# Fitting a helical minibinder to a clostridial HNH domain

A tryptophan on one of the target's helices marks this binding site, with a leucine, a phenylalanine and several charged and polar side chains nearby. The target is an HNH domain-containing protein from Clostridium, possibly shown as just one domain. The binder is a 65-residue protein that presents two helices to it.

Target sequence: MDNIILFNEIDDIRVTNRKGVAYPQVIVDGYGEIPFPDGPYVPNNSARLRPKFTARYKELFKEWWISQGRPWPEGNVNIHHIKPLSKGGDNSFENLIPLVQPDEHQPFTNWWRSYP

Starting binder: QSSSSSGMTKEEARAQARELRKLAEEQAKKFMSGGVSPEIRKYIKRFLKLAIEVIKELLSEASQQ

Co-folded model of the target and the binder:
């Protein structure tokens, strides 16, 4: 039995939601793999913070993202909250990442509906 | 004593403005260091201009409470 194989299998353990679906694996050009955010997953900040996630704030994020040397994705881009506002996230740029809709963004939306 | 309002508090708005100011300072340092391409310098300038506007809006909203 190869110890290296067993070690790699253990290191690839991913969080699953209540429907048994593994956290999505998406790699973003110039950034890397989208991380699973730390808890706790409260309070729900959506009512407080969603109104501040304006078109101007999104434009500010886009300018910053590109200024870091990262390409803006082509197509229908939606800015994803790595830690959802409803699960204790905020609008800081560290918590934001541009994803292509629907293939990259929708899986995260669906996943968080059943987590924790 | 009762901070029951929906939306962003004064303290949260000030914290967000401080975070954006920190990012603006980091970008200004990058711009001044001379290590960025002309294309990246363009985006830094656009970011800094817009960041000043957003920071002013956050601080204006905090002062209106």

Every structure and outcome here is a computer model's judgment of the interface, not a laboratory measurement. Each variant makes one substitution in the incumbent, the best design so far, and is compared with it.

## 1. Alanine 51 to glutamate

Ala51, on the binder's second helix, just grazes the target's Leu60. Glutamate is predicted to be strongly deleterious, and the incumbent stays. No reliable pose emerges, perhaps because a larger, charged group fits poorly beside the leucine.

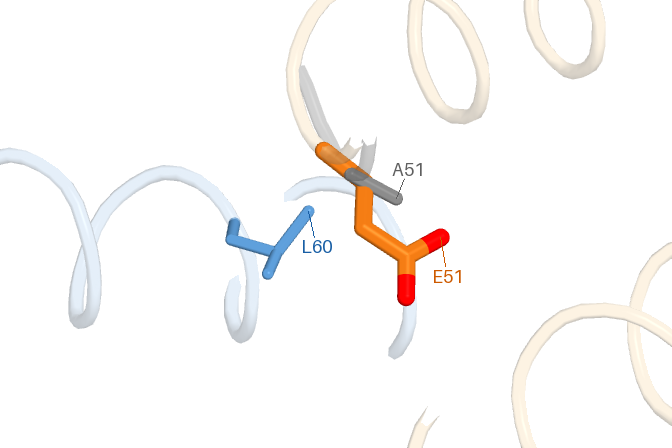
Alanine 51 to glutamate, overlaid on the earlier pose near Leu60, with the old side chain gray, the new one orange and the target's residues blue. Throughout, dashed lines are the polar contacts of just the one model drawn; only those that persist from model to model count as bonds in the text.

## 2. Leucine 23 to glutamine

On the first helix, the binder's Leu23 rests against target Phe93. This substitution is predicted to be very harmful and is discarded. The model cannot place the binder confidently, which suggests that the ring needs a nonpolar partner.

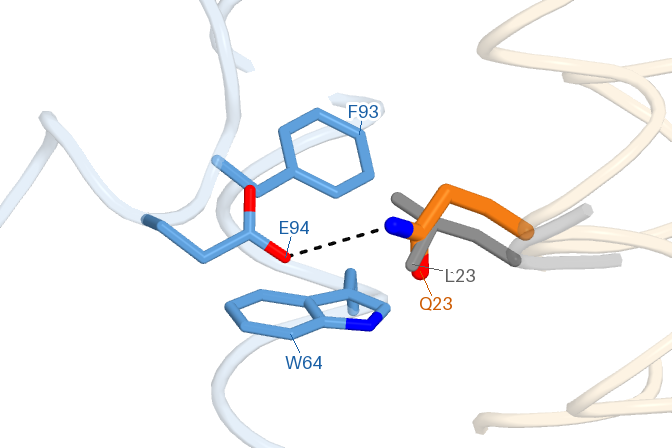
Leucine 23 to glutamine, with target Trp64, Phe93 and Glu94.

## 3. Alanine 51 to arginine

Arginine now replaces the binder alanine that brushes target Leu60. The prediction is strongly deleterious, so alanine remains. Again the pose is uncertain. With both charges faring badly, the likely problem is bulk or the burial of charge, whatever its sign.

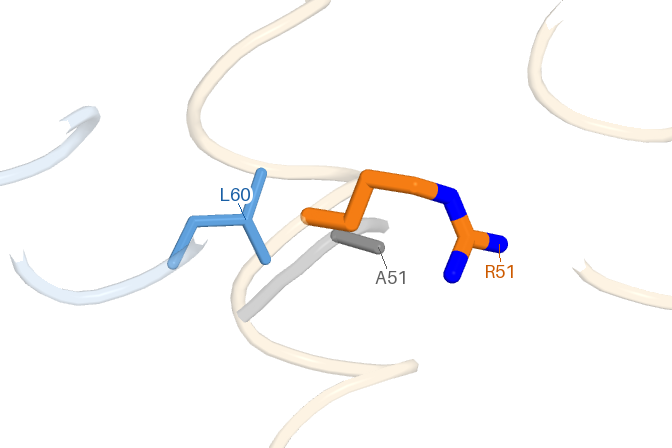
Alanine 51 to arginine, overlaid on the earlier pose near target Leu60.

## 4. Glutamate 53 to glutamine

Glu53 of the binder's second helix forms a salt bridge with target Arg56. Glutamine is predicted to be harmful and is not kept. It scarcely reaches the arginine, and since its shape resembles glutamate's, the missing charge is the probable cause.

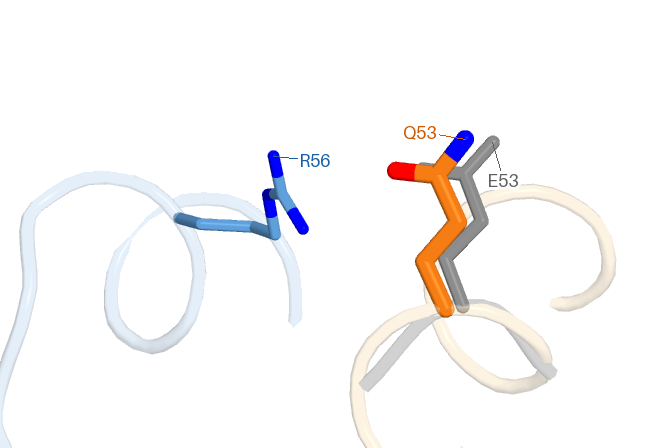
Glutamate 53 to glutamine, with target Arg56.

## 5. Leucine 20 to arginine

From the first helix, the binder's Leu20 lies against target Leu60 and Phe93. Arginine is predicted to be highly deleterious, leaving the incumbent in place. No dependable pose is found, plausibly because a long, charged chain disrupts this hydrophobic cluster.

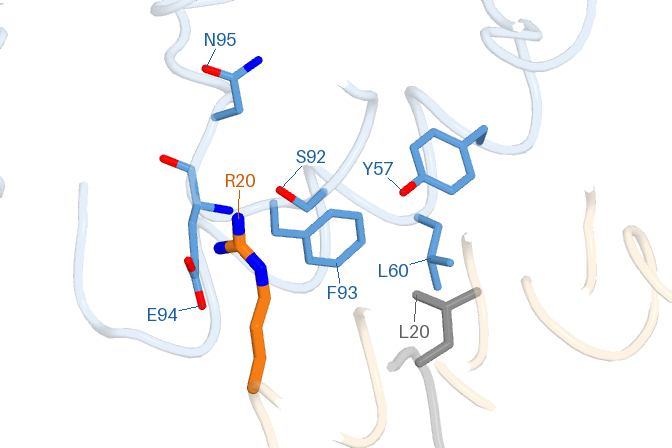
Leucine 20 to arginine, overlaid on the earlier pose with target Tyr57, Leu60, Ser92, Phe93, Glu94 and Asn95.

## 6. Glutamine 16 to leucine

Gln16, on the binder's first helix, both touches and hydrogen-bonds to target Tyr57. Leucine is predicted to be beneficial, and this variant becomes the incumbent. It keeps the packing without the hydrogen bond, and the binder's Leu23 gains contact with target Trp64. Covering the tyrosine ring with hydrocarbon may be worth more than the polar bond.

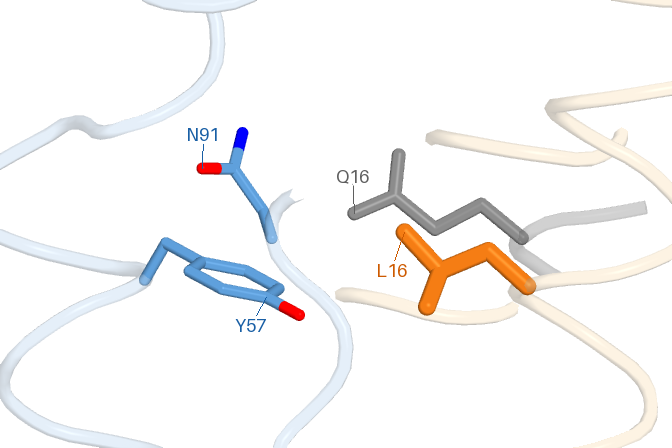
Glutamine 16 to leucine, with target Tyr57 and Asn91.

## 7. Glycine 7 to serine

In the loop before the binder's first helix, Gly7 hydrogen-bonds through its backbone to target Arg48. Serine is predicted to be very harmful in this design, so glycine stays. Only a faint contact with the arginine remains, although that loss alone may not explain so large an effect.

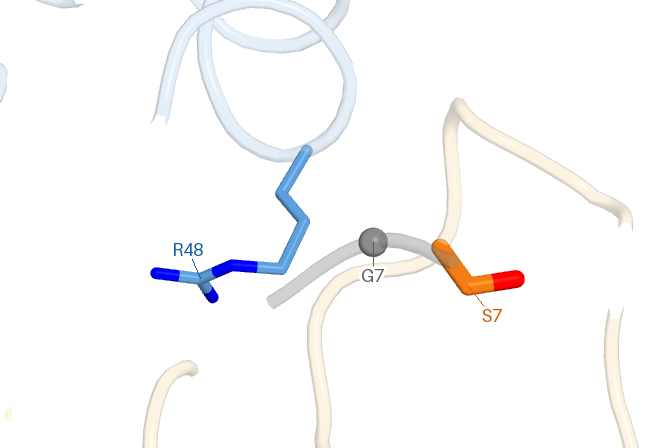
Glycine 7 to serine, with target Arg48.

## 8. Glutamate 12 to glutamine

The binder's Glu12, on the first helix, makes a salt bridge to target Arg48. Removing its charge is predicted to be strongly deleterious, and the variant is dropped. The model settles on no clear pose, suggesting that this charge helps position the helix.

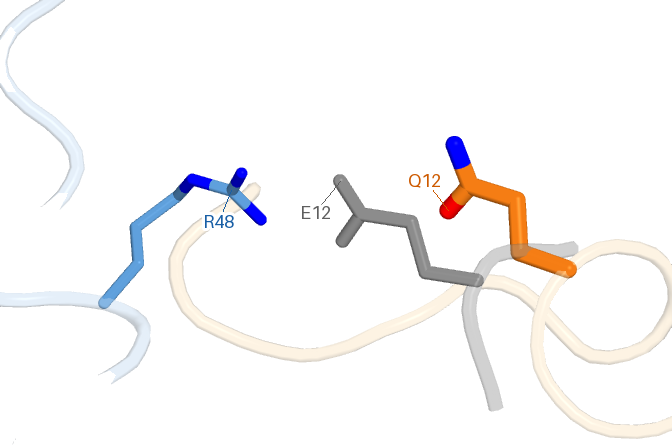
Glutamate 12 to glutamine, overlaid on the earlier pose near target Arg48.

## 9. Leucine 50 to phenylalanine

Leu50, on the binder's second helix, nestles against target Arg56, Glu59 and Leu60. Phenylalanine is predicted to be very harmful and is rejected. The binder's placement becomes uncertain. Both residues are hydrophobic, so the ring's size and rigidity are the likely obstacles.

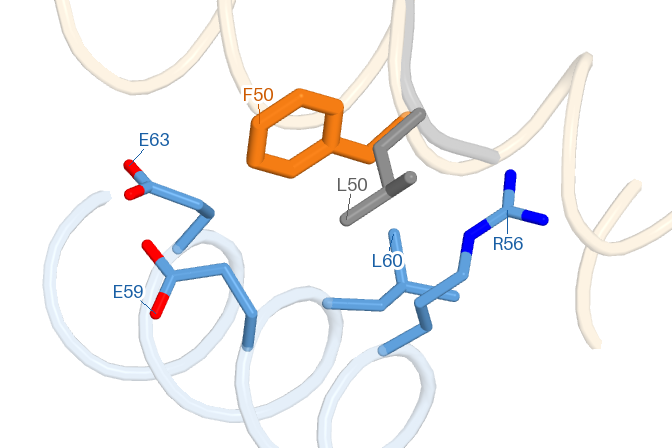
Leucine 50 to phenylalanine, with target Arg56, Glu59, Leu60 and Glu63.

## 10. Leucine 23 to glutamine, with Leu16 present

In the present incumbent, binder Leu23 touches both Trp64 and Phe93 of the target. Glutamine is again predicted to be strongly deleterious, and leucine is retained. This time the amide hydrogen-bonds to Trp64, but that bond apparently cannot replace nonpolar packing against two rings.

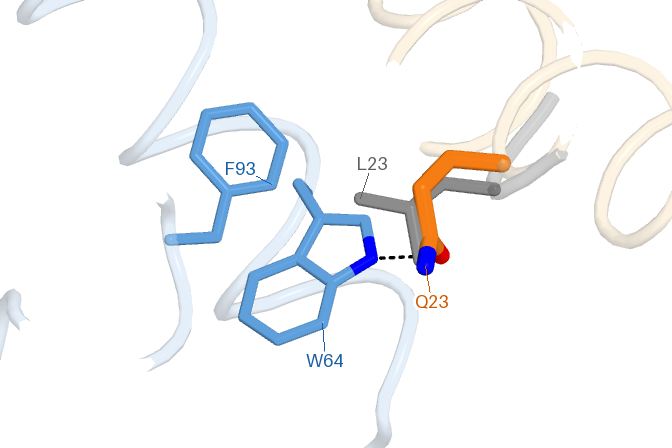
Leucine 23 to glutamine, with target Trp64 and Phe93.

## 11. Glutamine 27 to asparagine

Gln27, on the binder's first helix, hydrogen-bonds to target Ser67 and Gln68. Shortening it by one carbon is predicted to be helpful, and Asn27 joins Leu16 in the incumbent. The partners are unchanged, so the contacts do not explain the gain. A shorter amide may simply have less flexibility to lose.

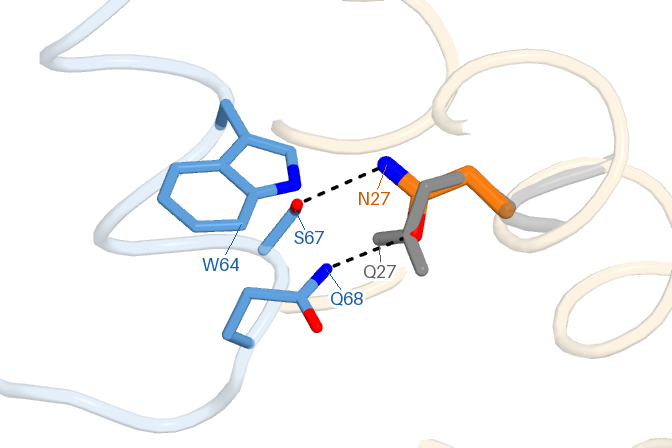
Glutamine 27 to asparagine, with target Trp64, Ser67 and Gln68.

## 12. Alanine 51 to tyrosine

Binder Ala51 still makes only glancing contact with target Leu60. Tyrosine is predicted to be deleterious, and the incumbent stands. The ring adds no real packing on Leu60. Binder Val54 gains contact with target Arg56, but the salt bridges from binder Glu12 to Arg48 and Glu53 to Arg56 disappear. All three replacements for this alanine are larger, which points to limited room.

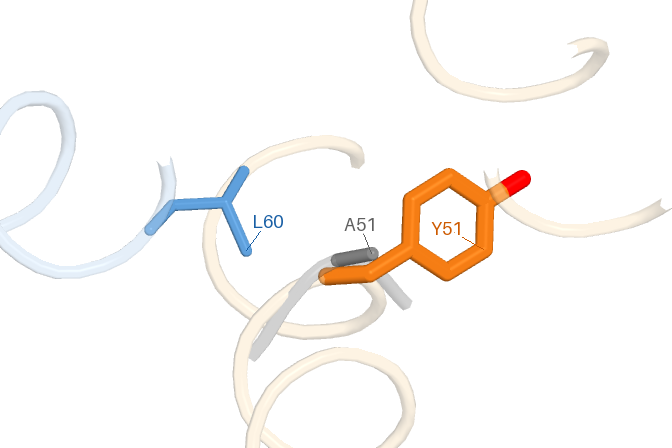
Alanine 51 to tyrosine, with target Leu60.

## 13. Tyrosine 43 to histidine

On the second helix, the binder's Tyr43 lies across target Glu63, Ile66 and Ser67. Histidine is predicted to be beneficial and is carried forward. It still packs against Ile66 and Ser67 and now hydrogen-bonds to Glu63. Meanwhile, binder Arg46 loses its salt bridge to Glu63, and binder Leu50 its contact with target Arg56. The smaller ring probably suits this partly polar surface by combining packing with a well-placed donor.

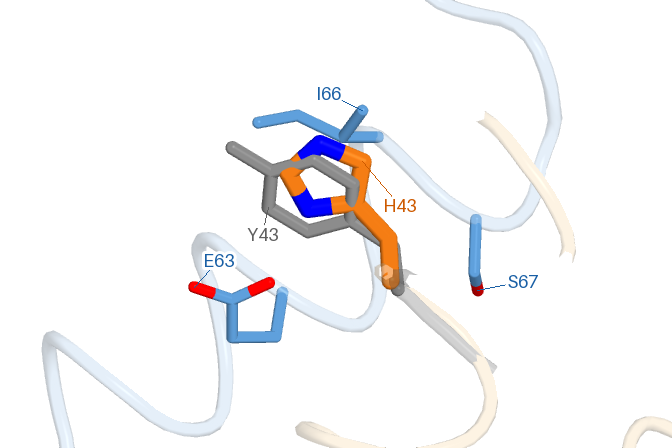
Tyrosine 43 to histidine, with target Glu63, Ile66 and Ser67.

## 14. Serine 4 to alanine

Ser4, in the binder's opening loop, only skims target Arg48. The substitution is predicted to be neutral and is not adopted. Alanine has no persistent contact with the target, so this position seems to contribute little.

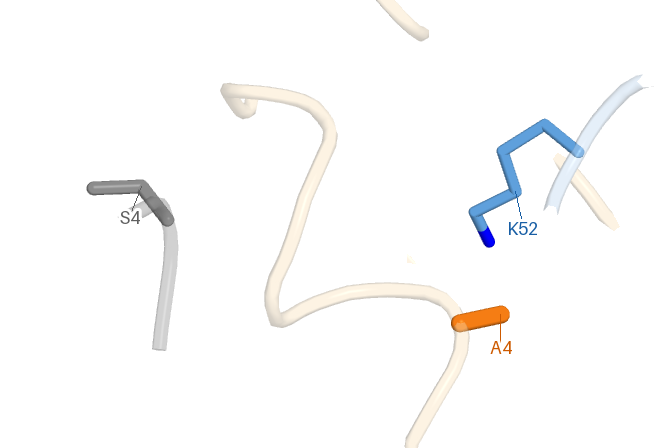
Serine 4 to alanine near target Lys52, with the old binder overlaid on the new pose.

## 15. Asparagine 27 to methionine

The binder's Asn27 hydrogen-bonds to target Ser67 and Gln68. Methionine is predicted to be harmful, so asparagine stays. The new side chain trades those bonds for packing on target Trp64. Binder Lys30 shifts its hydrogen bond from Gln68 to the Ser67 backbone, and binder Gly7 loses its bond to target Arg48. This polar helix end appears to prefer an amide.

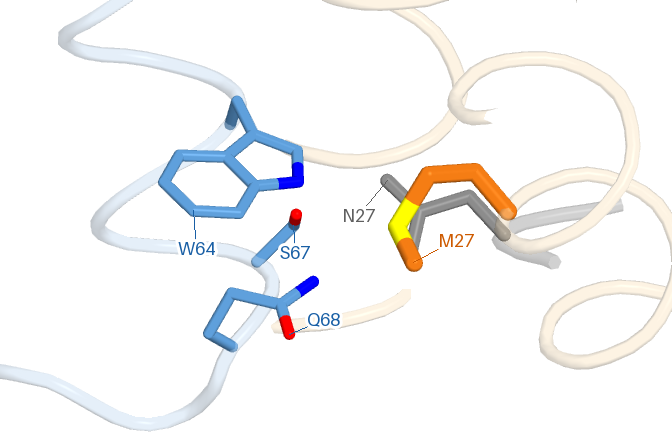
Asparagine 27 to methionine, with target Trp64, Ser67 and Gln68.

## 16. Leucine 20 to tyrosine

Binder Leu20 remains packed against target Leu60 and Phe93. Tyrosine is predicted to be deleterious and is set aside. It keeps both contacts and adds packing and a hydrogen bond with target Tyr57. However, binder Leu16 moves from Tyr57 to target Pro51, and the salt bridges from binder Glu12 to target Arg48 and binder Glu61 to target Lys52 break. The larger residue probably gains its contacts by displacing its neighbors.

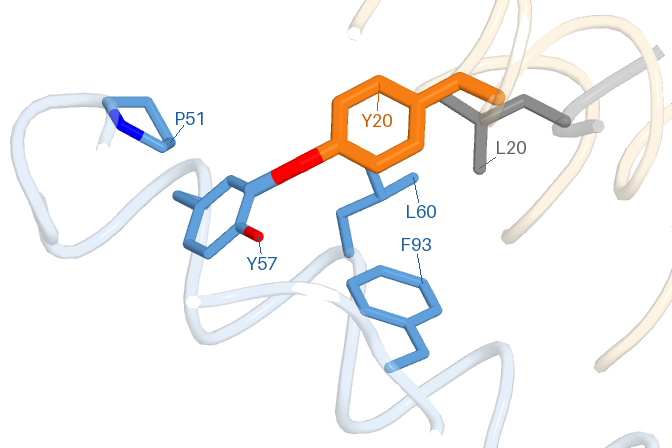
Leucine 20 to tyrosine, with target Pro51, Tyr57, Leu60 and Phe93.

## 17. Glycine 7 to serine, with Asn27 and His43 present

The backbone of binder Gly7 hydrogen-bonds to target Arg48 in this incumbent too. Here serine is predicted to be harmless, though it offers no advantage and glycine is kept. As in variant 7, serine hardly touches the arginine, so the contacts do not explain the different outcomes. The revised interface may depend less on this loop.

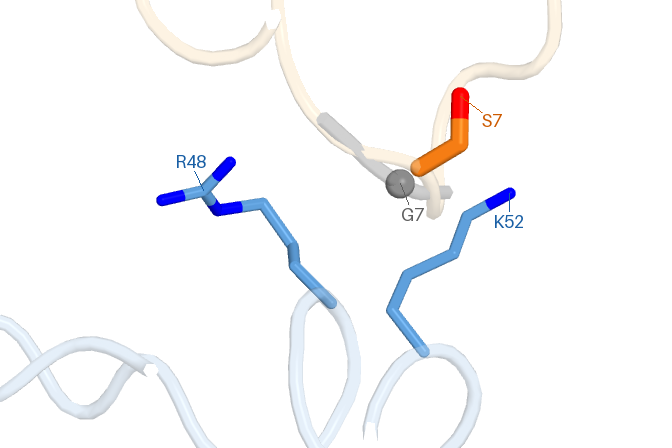
Glycine 7 to serine, with target Arg48 and Lys52.

## What the target asks of a binder

The best design is variant 13, which carries glutamine 16 to leucine, glutamine 27 to asparagine and tyrosine 43 to histidine. It is predicted to be far better than the start, with a confidently modelled interface.

Final binder: QSSSSSGMTKEEARALARELRKLAEENAKKFMSGGVSPEIRKHIKRFLKLAIEVIKELLSEASQQ

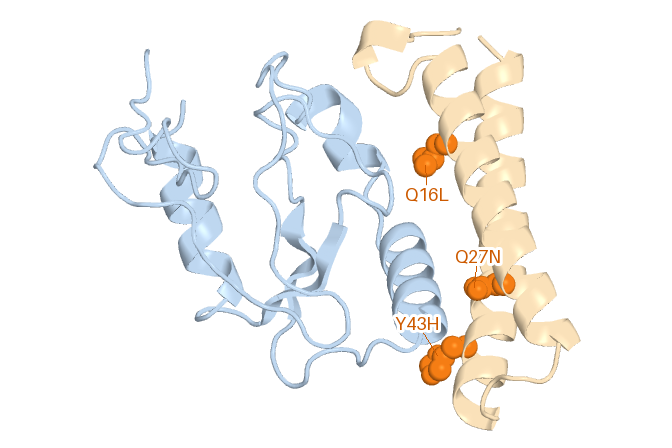
The final complex, with the target pale blue, the binder pale orange and the side chains that differ from the start as orange spheres.

The predictions favor a closely fitted hydrophobic center. Binder leucines at 16, 20, 23 and 50 cover the target's Tyr57, Leu60, Trp64 and Phe93, joined by binder Phe47 and Val54, which were not varied. Position 51 does best as a small alanine.

Around that center, the predictions favor compact hydrogen-bonding residues and complementary charges. Binder Asn27 meets target Ser67 and Gln68, and binder His43 meets target Glu63. Glutamates suit binder positions 12 and 53, near target Arg48 and Arg56, although the Glu53 bridge is not evident in the final model. Glycine is the safer choice at binder position 7.

In the binder, the predictions argue against neutralizing those glutamates, adding charge at 20 or 51, making 23 polar or 27 hydrophobic, and placing aromatic rings at 20, 50 or 51.